The target is a peptidoglycan binding-like domain-containing protein from Nocardiopsis.

Target sequence: MSTFEIIASNGQEVDWDNPVPRWGFTDGADSFVDEVAYQDGDTITDAVVRFQQAGKLPTGEVSVGERERCDVDWVHKDHPHRYRVTVTE

Starting antibody Fv, numbered sequentially along each chain: VH: QVQLQESGPGLVAPSQSLSITCTVSGFSLTKKVVNWVRQPPGKGLEWLGMIGSKGTKRYNSALKSRLSISKDNSKSQVFLKMNSLHTDDTARYYCARSLGTYMNYWGQGTTLTVSS VL: DIVLTQSPASLSASVGETVTITCRASGNVVGEVAWYQQKQGKSPQLLVYSADYLLDGVPSRFSGSGSGTQYSLKINSLQPEDFGSYYCQHAFSRPFTFGGGTKLEIK

Here is the predicted structure of the unmutated complex.
């Protein structure tokens, strides 16, 4: 069983003037371990599937268990939370 | 000022096809997601699908075989097509612009009656 | 598909009362819930999104709460303009689904 956090970034932490939004995951560090594209209208489930299809999550059953408000200024306003995701092998 | 307005045929016979147009103003279809939602008389709301800013389409899986959503960015129009109509498709049809995944601007809706 | 069950289906209340409408999801939607108001003959209007975020311009007497599978919309100090139908909606996964609605009638 592996646990990750997924956060939507508006991209400003990389390029303030021409931000490109993305989904990132982290194990608690200050930077993303890996990322996938963010598309308008995405759900958290879309993000999980996109990570899986890109081979960036461990193989197994994936569940989104909980979320917490994310107060960083680069968080995407449409998903201003960090999502706890669990992968069960 | 953000506005959406639906227009459609009003009355259609069973087994025929529906085409409804959503005309938008106050925003660009290249920057916002538009959803389609219907409401049968006296009943609740059913999400039908959406078209994204870059043209990505998503459909309610229960209706996917009969639905098609498209748009013309230059005309500020979104189109809903539905084939093989049943009397159960009688409803008011809305288009709505998303705030993320939630619909914060709605058209007035247009009524479709499917009857012989 | 995630099914949303609203309760009560209908409710009568007096001006000045506090009412609570509930929405139960058939699976964990992790706070990805919105609430809409629909007055008779009108389009739905978004009130609350992401469980507890109030849309700008919506009166502060409206509030949302909840987590997991249980969500609520609370209306404090009910006003005459609050009558109509209320719907919850989830955005955790596709398809988006709505609750069956709650009809609020002012006595």
């Amino acid at each position: 069983m592996s646990t990750f956090e997924i956060i939507a970034s508006n991209g400003q932490e990389v390029d303030w003037d021409n931000p490109v939004p993305r989904w990132g995951f982290t194990d608690g560090a200050d930077s993303f371990v890996d990322e996938v594209a963010y598309q308008d209208g995405d759900t958290i489930t879309d993000a999980v599937v996109r990570f899986q299809q890109a081979g960036k999550l461990p193989t197994g059953e994936v569940s989104v268990g909980e979320r917490e408000r994310c107060d960083v200024d680069w968080v995407h306003k449409d998903h201003p939370h960090r999502y706890r995701v669990t992968v069960t092998e | 000022q953000v506005q959406l307005q639906e227009s459609g045929p009003g009355l259609v016979a069973p087994s025929q096809s529906l085409s409804i147009t959503c005309t938008v103003s106050g925003f660009s279809l290249t920057k916002k997601v538009v959803n389609w939602v219907r409401q049968p008389p006296g009943k609740g709301l059913e999400w039908l699908g959406m078209i994204g800013s870059k043209g990505t389409k998503r459909y309610n899986s229960a209706l996917k075989s009969r639905l098609s959503i498209s748009k013309d960015n230059s005309k500020s129009q979104v189109f809903l097509k539905m084939n093989s109509l049943h009397t159960d498709d009688t409803a008011r049809y809305y288009c709505a612009r998303s705030l993320g995944t939630y619909m914060n601007y709605w058209g007035q809706g247009t009524t479709l009656t499917v009857s012989s | 598909d995630i099914v949303l069950t609203q309760s009560p289906a209908s409710l009568s209340a007096s001006v000045g009362e506090t009412v609570t409408i509930t929405c139960r999801a058939s699976g964990n939607v992790v706070g990805e819930v919105a609430w809409y108001q629909q007055k008779q003959g009108k389009s739905p209007q978004l009130l609350v999104y992401s469980a507890d975020y109030l849309l700008d311009g919506v009166p502060s007497r409206f509030s949302g709460s909840g987590s997991g599978t249980q969500y609520s919309l609370k209306i404090n100090s009910l006003q005459p303009e609050d009558f109509g139908s209320y719907y919850c909606q989830h955005a955790f996964s596709r398809p988006f689904t709505f609750g069956g609605g709650t009809k609020l009638e002012i006595k």

All structures and outcomes here are computed predictions, untested by experiment.

## Variant 1

The substitutions are VH L99→R + VL V30→R + VL G31→W + VL E32→W. VH L99 grazes target D78. VL V30 rests against target V64 and Y83, the backbones of VL V30 and G31 hydrogen-bond to target R67, and VL E32 forms a salt bridge with R67 and a hydrogen bond with Y83.

The variant is far inferior by the score to the starting design, which remains the incumbent, the best design so far. No reliable pose emerges; three bulky side chains may overcrowd this closely fitted loop.

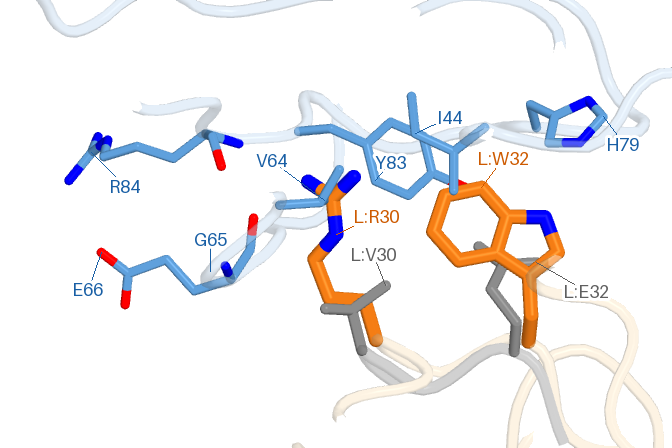
VL E32→W and V30→R, overlaid on the earlier pose near target V64, E66 and Y83, with old side chains gray, new ones orange and target residues blue. Here and below, any dashes link polar atoms that lie close in one sampled model; the text goes by what most predictions agree on, which may be fewer bonds.

## Variant 2

Next comes VH T56→S + VL N28→R + VL E32→K + VL Y53→F. VH T56 brushes target Q39, VL N28 hydrogen-bonds to the backbone of target G65, and VL E32 pairs with target R67. VL Y53 lies against target R69 and H81, hydrogen-bonding to R69.

This combination is expected to reduce affinity greatly, and its placement is uncertain. Putting lysine where an acid faced R67 is a plausible cause.

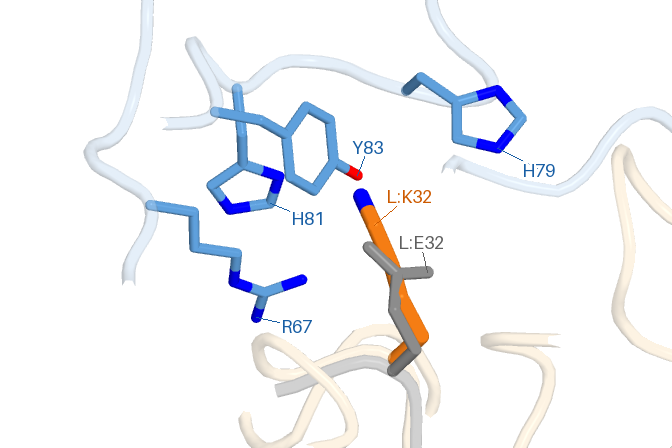
VL E32→K, overlaid on the earlier pose near target R67, H81 and Y83.

## Variant 3

VL V30→L + VL E32→T alters two residues that both touch target R67 and Y83.

By the score, the result is far inferior, with no dependable pose. Threonine is short and uncharged, so it cannot keep the salt bridge, although the larger leucine may also contribute.

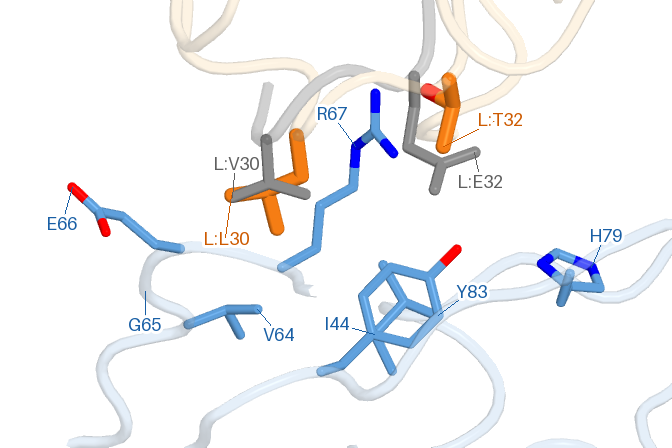
VL V30→L and E32→T, with target V64, R67 and Y83.

## Variant 4

In VL G31→W + VL F92→T, the glycine's backbone bonds to target R67. The phenylalanine covers target I44 and V64, and its backbone bonds to target T45.

A large drop in affinity is expected, and the complex cannot be modelled with confidence. Threonine would cover less of the hydrophobic patch, while tryptophan may not fit where glycine sits.

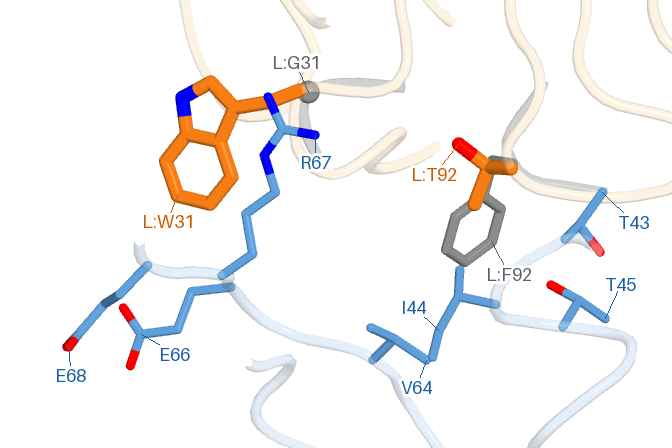
VL F92→T and G31→W, overlaid on the earlier pose near target I44, V64 and R67.

## Variant 5

This variant is VL V30→N + VL S50→T + VL S93→D + VL R94→K. VL V30 and S50 both bond to target R67, and VL S93 touches target T45. VL R94 forms a salt bridge with target D46 and bonds to the backbone of target G41.

It proves far inferior by the score and has no trustworthy pose. Polar asparagine may suit target V64 and Y83 poorly, but the four effects cannot be separated.

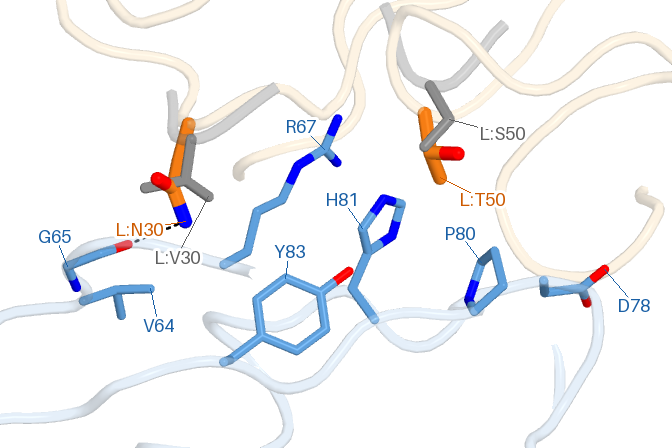
VL V30→N and S50→T, with target V64, R67 and Y83.

## Variant 6

VL G31→N + VL E32→K + VL A91→T + VL S93→Y replaces two partners of target R67, a glancing contact with target T43 and a contact with target T45, respectively.

The set is expected to reduce affinity sharply. With no settled pose to inspect, repulsion between the lysine and R67 is a suspect, as in variant 2.

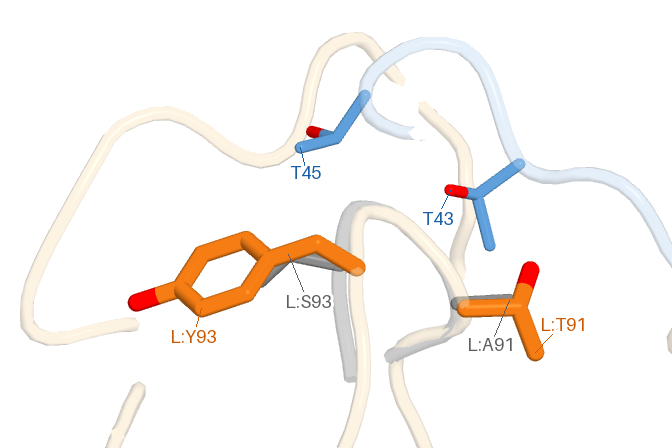
VL S93→Y and A91→T, overlaid on the earlier pose near target T43 and T45.

## Variant 7

VL N28→H + VL E32→Y exchanges the residue bonded to target G65 and the acid that engages target R67 and Y83.

The pair is far inferior by the score, and the binding mode is unresolved. Tyrosine can hydrogen-bond, but that apparently does not make up for the lost charge, the change at VL 28, or both.

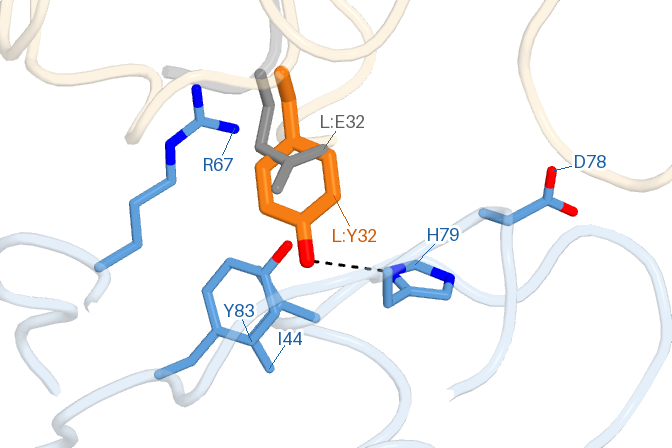
VL E32→Y, with target R67, H79 and Y83.

## Variant 8

Here the substitutions are VH G52→R + VH K54→N + VH T56→G + VH L99→K. VH G52 and K54 have no persistent target contact, while VH T56 and L99 only skim target Q39 and D78, respectively.

This variant is expected to enhance affinity and becomes the incumbent, carrying all four substitutions forward. VH R52 forms salt bridges with target D42 and D46, bonds to the D40 backbone and lies against Q39, although it also approaches the positive R50. VH N54 and K99 graze target Q39 and D78, and VH G56 makes no lasting contact. A long cation reaching the acidic patch is the likeliest source of the gain, though it is not tested alone.

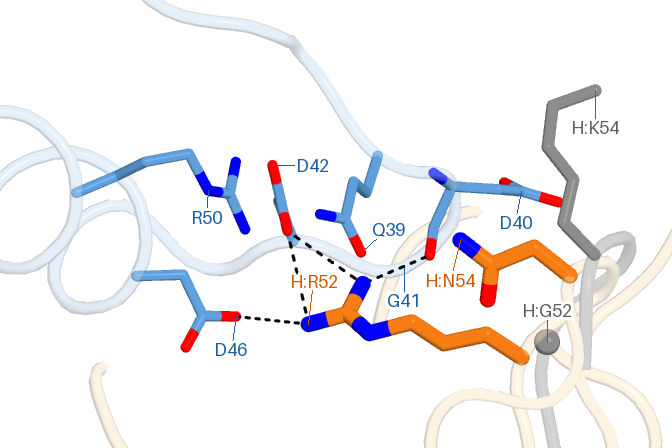
VH G52→R and K54→N, with target Q39, D40, D42, D46 and R50.

## Variant 9

The changes are VH S53→G + VL A51→I + VL D52→E + VL Y53→R. The first three positions lightly touch target D40, R67 and R69, respectively. VL Y53 bonds to target R69 and rests against R69, P80 and H81.

Against the new incumbent, the variant is far inferior by the score. VH G53 and VL E52 lose contact, VL I51 still only brushes R67, and VL S50 loses its backbone bond to R67. VL R53 sits near R69, so repulsion probably replaces a useful aromatic contact.

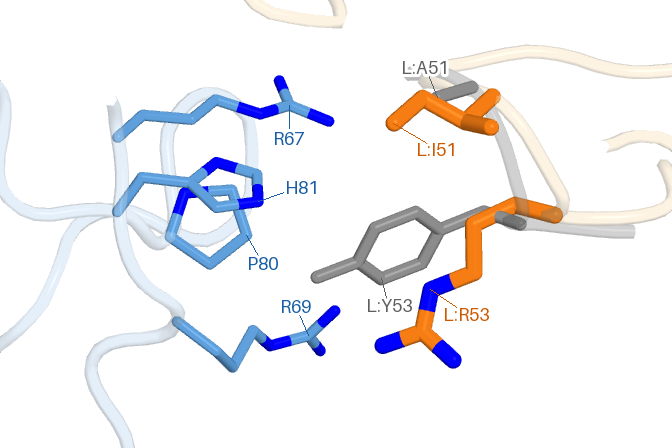
VL Y53→R and A51→I, with target R67, R69, P80 and H81.

## Variant 10

Consider VH N54→Q + VL V30→E + VL S50→W + VL F92→L. VH N54 skims target Q39, and VL V30 touches target V64, R67 and Y83. VL S50 bonds to R67 through backbone and side chain, and VL F92 covers target I44 and V64.

These substitutions are expected to reduce affinity substantially. VL L92 keeps the hydrophobic contacts, and VL W50 reaches target D78, P80 and H81 but gives up the side-chain bond to R67. VL E30 shifts to target G65 and E66, and VH Q54 loses contact. VL N28 also releases G65, and VL Y53 leaves H81. The new contacts seem not to repay the disruption around R67.

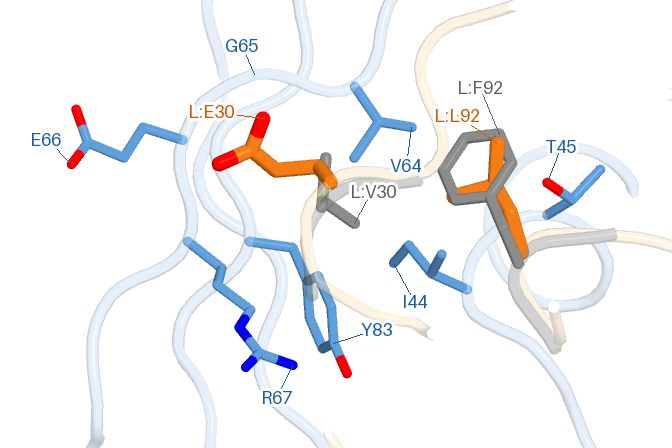
VL F92→L and V30→E, with target I44, V64, E66, R67 and Y83.

## Variant 11

VH N54→R + VL N28→G replaces a faint contact with target Q39 and the hydrogen bond to target G65.

The score places this variant far below the incumbent. Neither new residue holds a target contact, and VH R52 no longer lies against Q39. The missing G65 bond may matter, but so may a second arginine close to VH R52.

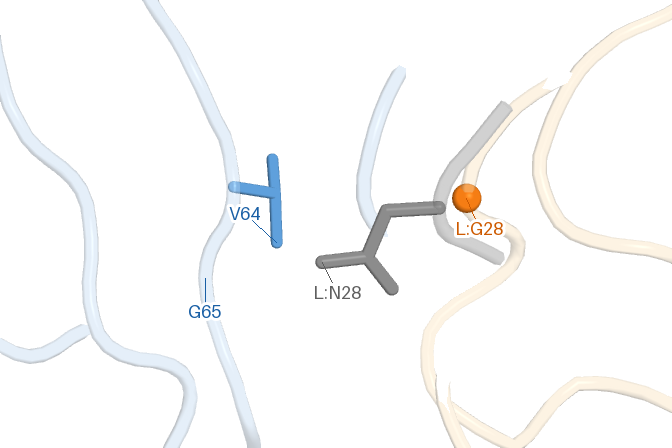
VL N28→G, with target V64 and G65.

## Variant 12

The substitutions are VH G100→L + VL E32→D + VL D52→N + VL S93→R. VH G100 just reaches target G41 and D78, and VL E32 engages target R67 and Y83. VL D52 brushes target R69, and VL S93 touches target T45.

Predicted affinity falls steeply, and no credible pose remains. Aspartate keeps the charge at VL 32 but may be too short; leucine at VH 100 could also crowd the interface.

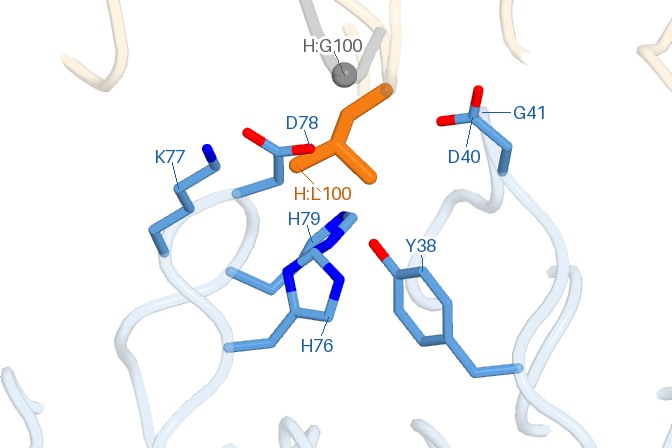
VH G100→L, overlaid on the earlier pose near target D40, G41 and D78.

## Variant 13

This one combines VH K32→R + VH R52→K + VH G100→N + VL G31→Y. VH K32 grazes target D40, VH R52 bridges target D42 and D46, VH G100 skims target G41 and D78, and VL G31 bonds to target R67.

It is far inferior by the score, with an uncertain pose. Lysine offers fewer hydrogen-bond donors than arginine, and either glycine site may lack room for a side chain.

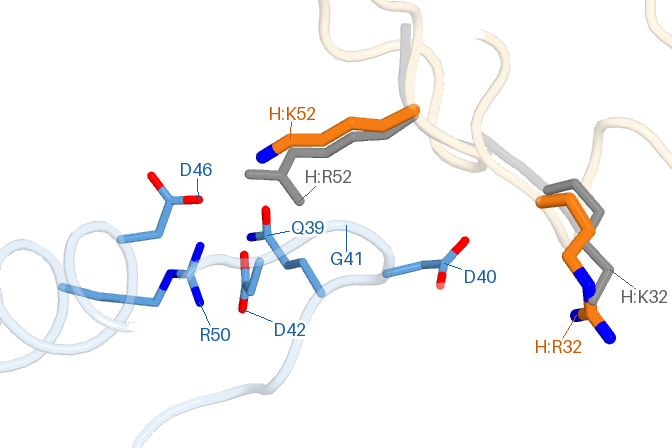
VH R52→K and K32→R, with target D40, D42 and D46.

## Variant 14

In VL L55→G + VL R94→H, the leucine has no regular target contact, and the arginine forms a salt bridge with target D46.

The pair is expected to enhance affinity, and both substitutions pass into the new incumbent. VL H94 only brushes target G41, T43 and D46, and VL G55 touches nothing consistently. However, VH R58 gains a salt bridge with D46, and VH T101 settles against G41. Removing one arginine may relieve crowding of positive charge around D46, though an indirect effect of VL G55 cannot be excluded.

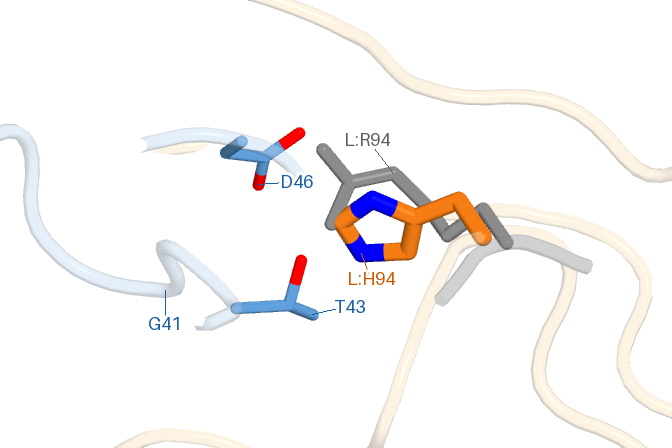
VL R94→H, with target G41, T43 and D46.

## Variant 15

Now the set is VH K31→R + VL V30→M + VL E32→R + VL Y53→F. VH K31 lightly touches target D40, and VL V30 lies against target V64, E66 and Y83. VL E32 pairs with target R67, and VL Y53 bonds to target R69.

The variant is expected to reduce affinity severely and cannot be placed reliably. Charge reversal opposite R67 is again a likely contributor.

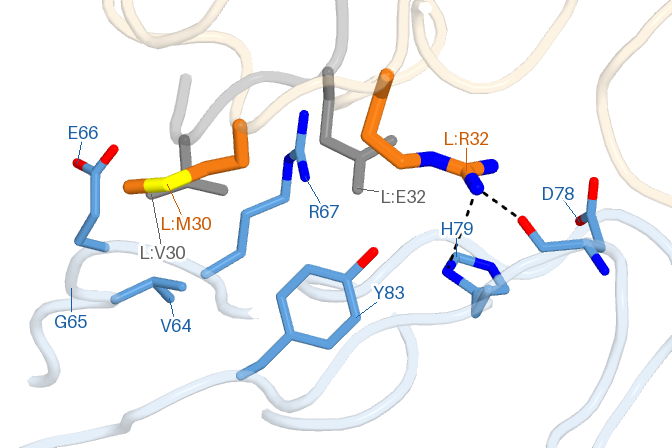
VL V30→M and E32→R, with target V64, R67 and Y83.

## Variant 16

VH R52→E + VL F92→Y changes the arginine bridging target D42 and D46 and the ring covering target I44 and V64.

The result is inferior by the score. VL Y92 keeps the ring's contacts and adds side-chain contact with target T45, whereas VH E52 loses the salt bridges and faces the negative D46. VH G100 gains a backbone bond to target D78, but VH V33 leaves target D40 and VL N28 releases target G65. The reversed charge is the more probable cause.

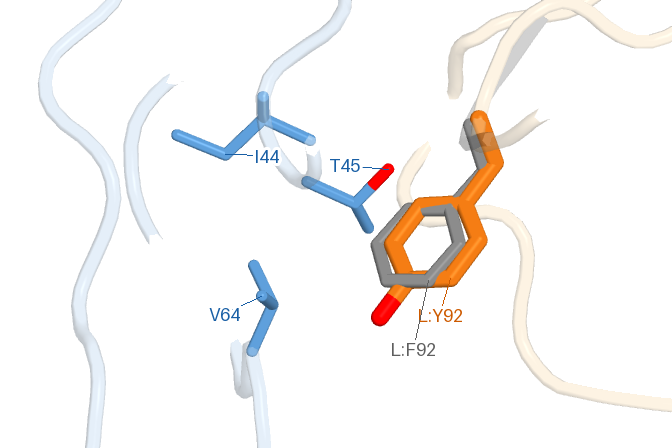
VL F92→Y, with target I44, T45 and V64.

## Variant 17

The substitutions are VH V33→S + VL Y53→F + VL F92→M + VL H94→S. VH V33 rests against target D40, VL Y53 bonds to target R69, VL F92 covers target I44 and V64, and VL H94 grazes target G41, T43 and D46.

A large reduction in affinity is expected. VL M92 preserves its position's contacts, and VL F53 lies against target R69, P80 and H81 without the hydrogen bond. VH S33 only skims D40, VL S94 loses contact, and VH R52 lets go of target Q39 and D46. Several small losses probably add up.

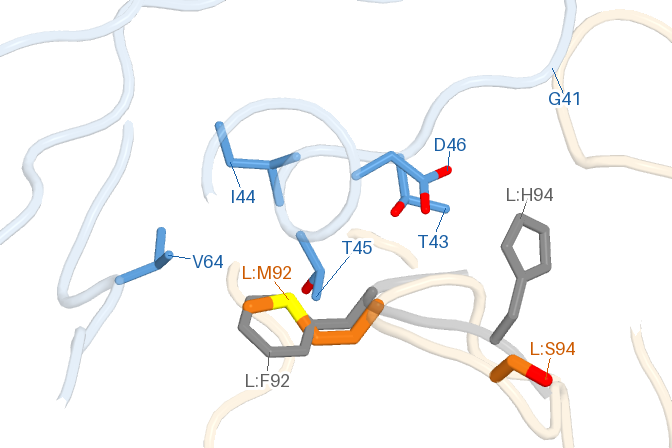
VL F92→M and H94→S, with target T43, I44, D46 and V64.

## The best design

Variant 14 is the best overall and is far superior to the start by the score. It carries VH G52→R + VH K54→N + VH T56→G + VH L99→K + VL L55→G + VL R94→H.

Final sequence: VH: QVQLQESGPGLVAPSQSLSITCTVSGFSLTKKVVNWVRQPPGKGLEWLGMIRSNGGKRYNSALKSRLSISKDNSKSQVFLKMNSLHTDDTARYYCARSKGTYMNYWGQGTTLTVSS VL: DIVLTQSPASLSASVGETVTITCRASGNVVGEVAWYQQKQGKSPQLLVYSADYLGDGVPSRFSGSGSGTQYSLKINSLQPEDFGSYYCQHAFSHPFTFGGGTKLEIK

Its interface is predicted with confidence. In this model, some contacts that appear faint in the earlier comparisons are well formed: VH S53 hydrogen-bonds to target D40, VH K99 pairs with target D78, and VL D52 pairs with target R69.

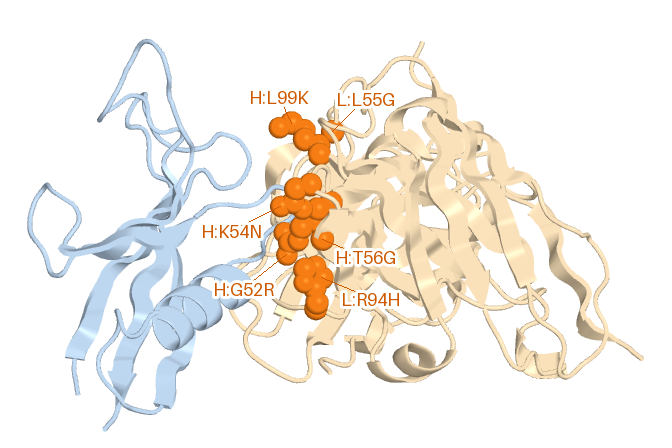
The final complex, with the target pale blue, the binder pale orange and side chains that differ from the start shown as orange spheres.

## What this target wants

The predictions favor positive residues opposite the target's acids: arginines at VH 52 and 58 for D42 and D46, and lysine at VH 99 for D78. With those present, histidine appears preferable to a further arginine at VL 94.

Around target R67 and Y83, they favor glutamate at VL 32, supported by compact VL V30, G31 and S50. Every variant that replaces VL E32 or G31 loses a reliable pose, although neither is ever changed alone. Nearby, VL N28 supplies a hydrogen bond to target G65, and VL D52 and Y53 suit target R69. Target I44 and V64 call for a large hydrophobic side chain such as VL F92, while VH V33, VH T101 and VL F96 provide contact along target D40 to T43.

The predictions argue against positive charge facing target R67 or R69, an acid at VH 52, added bulk at VL 30 and 31, and giving up the hydrogen bonds made by VL N28, S50 and Y53.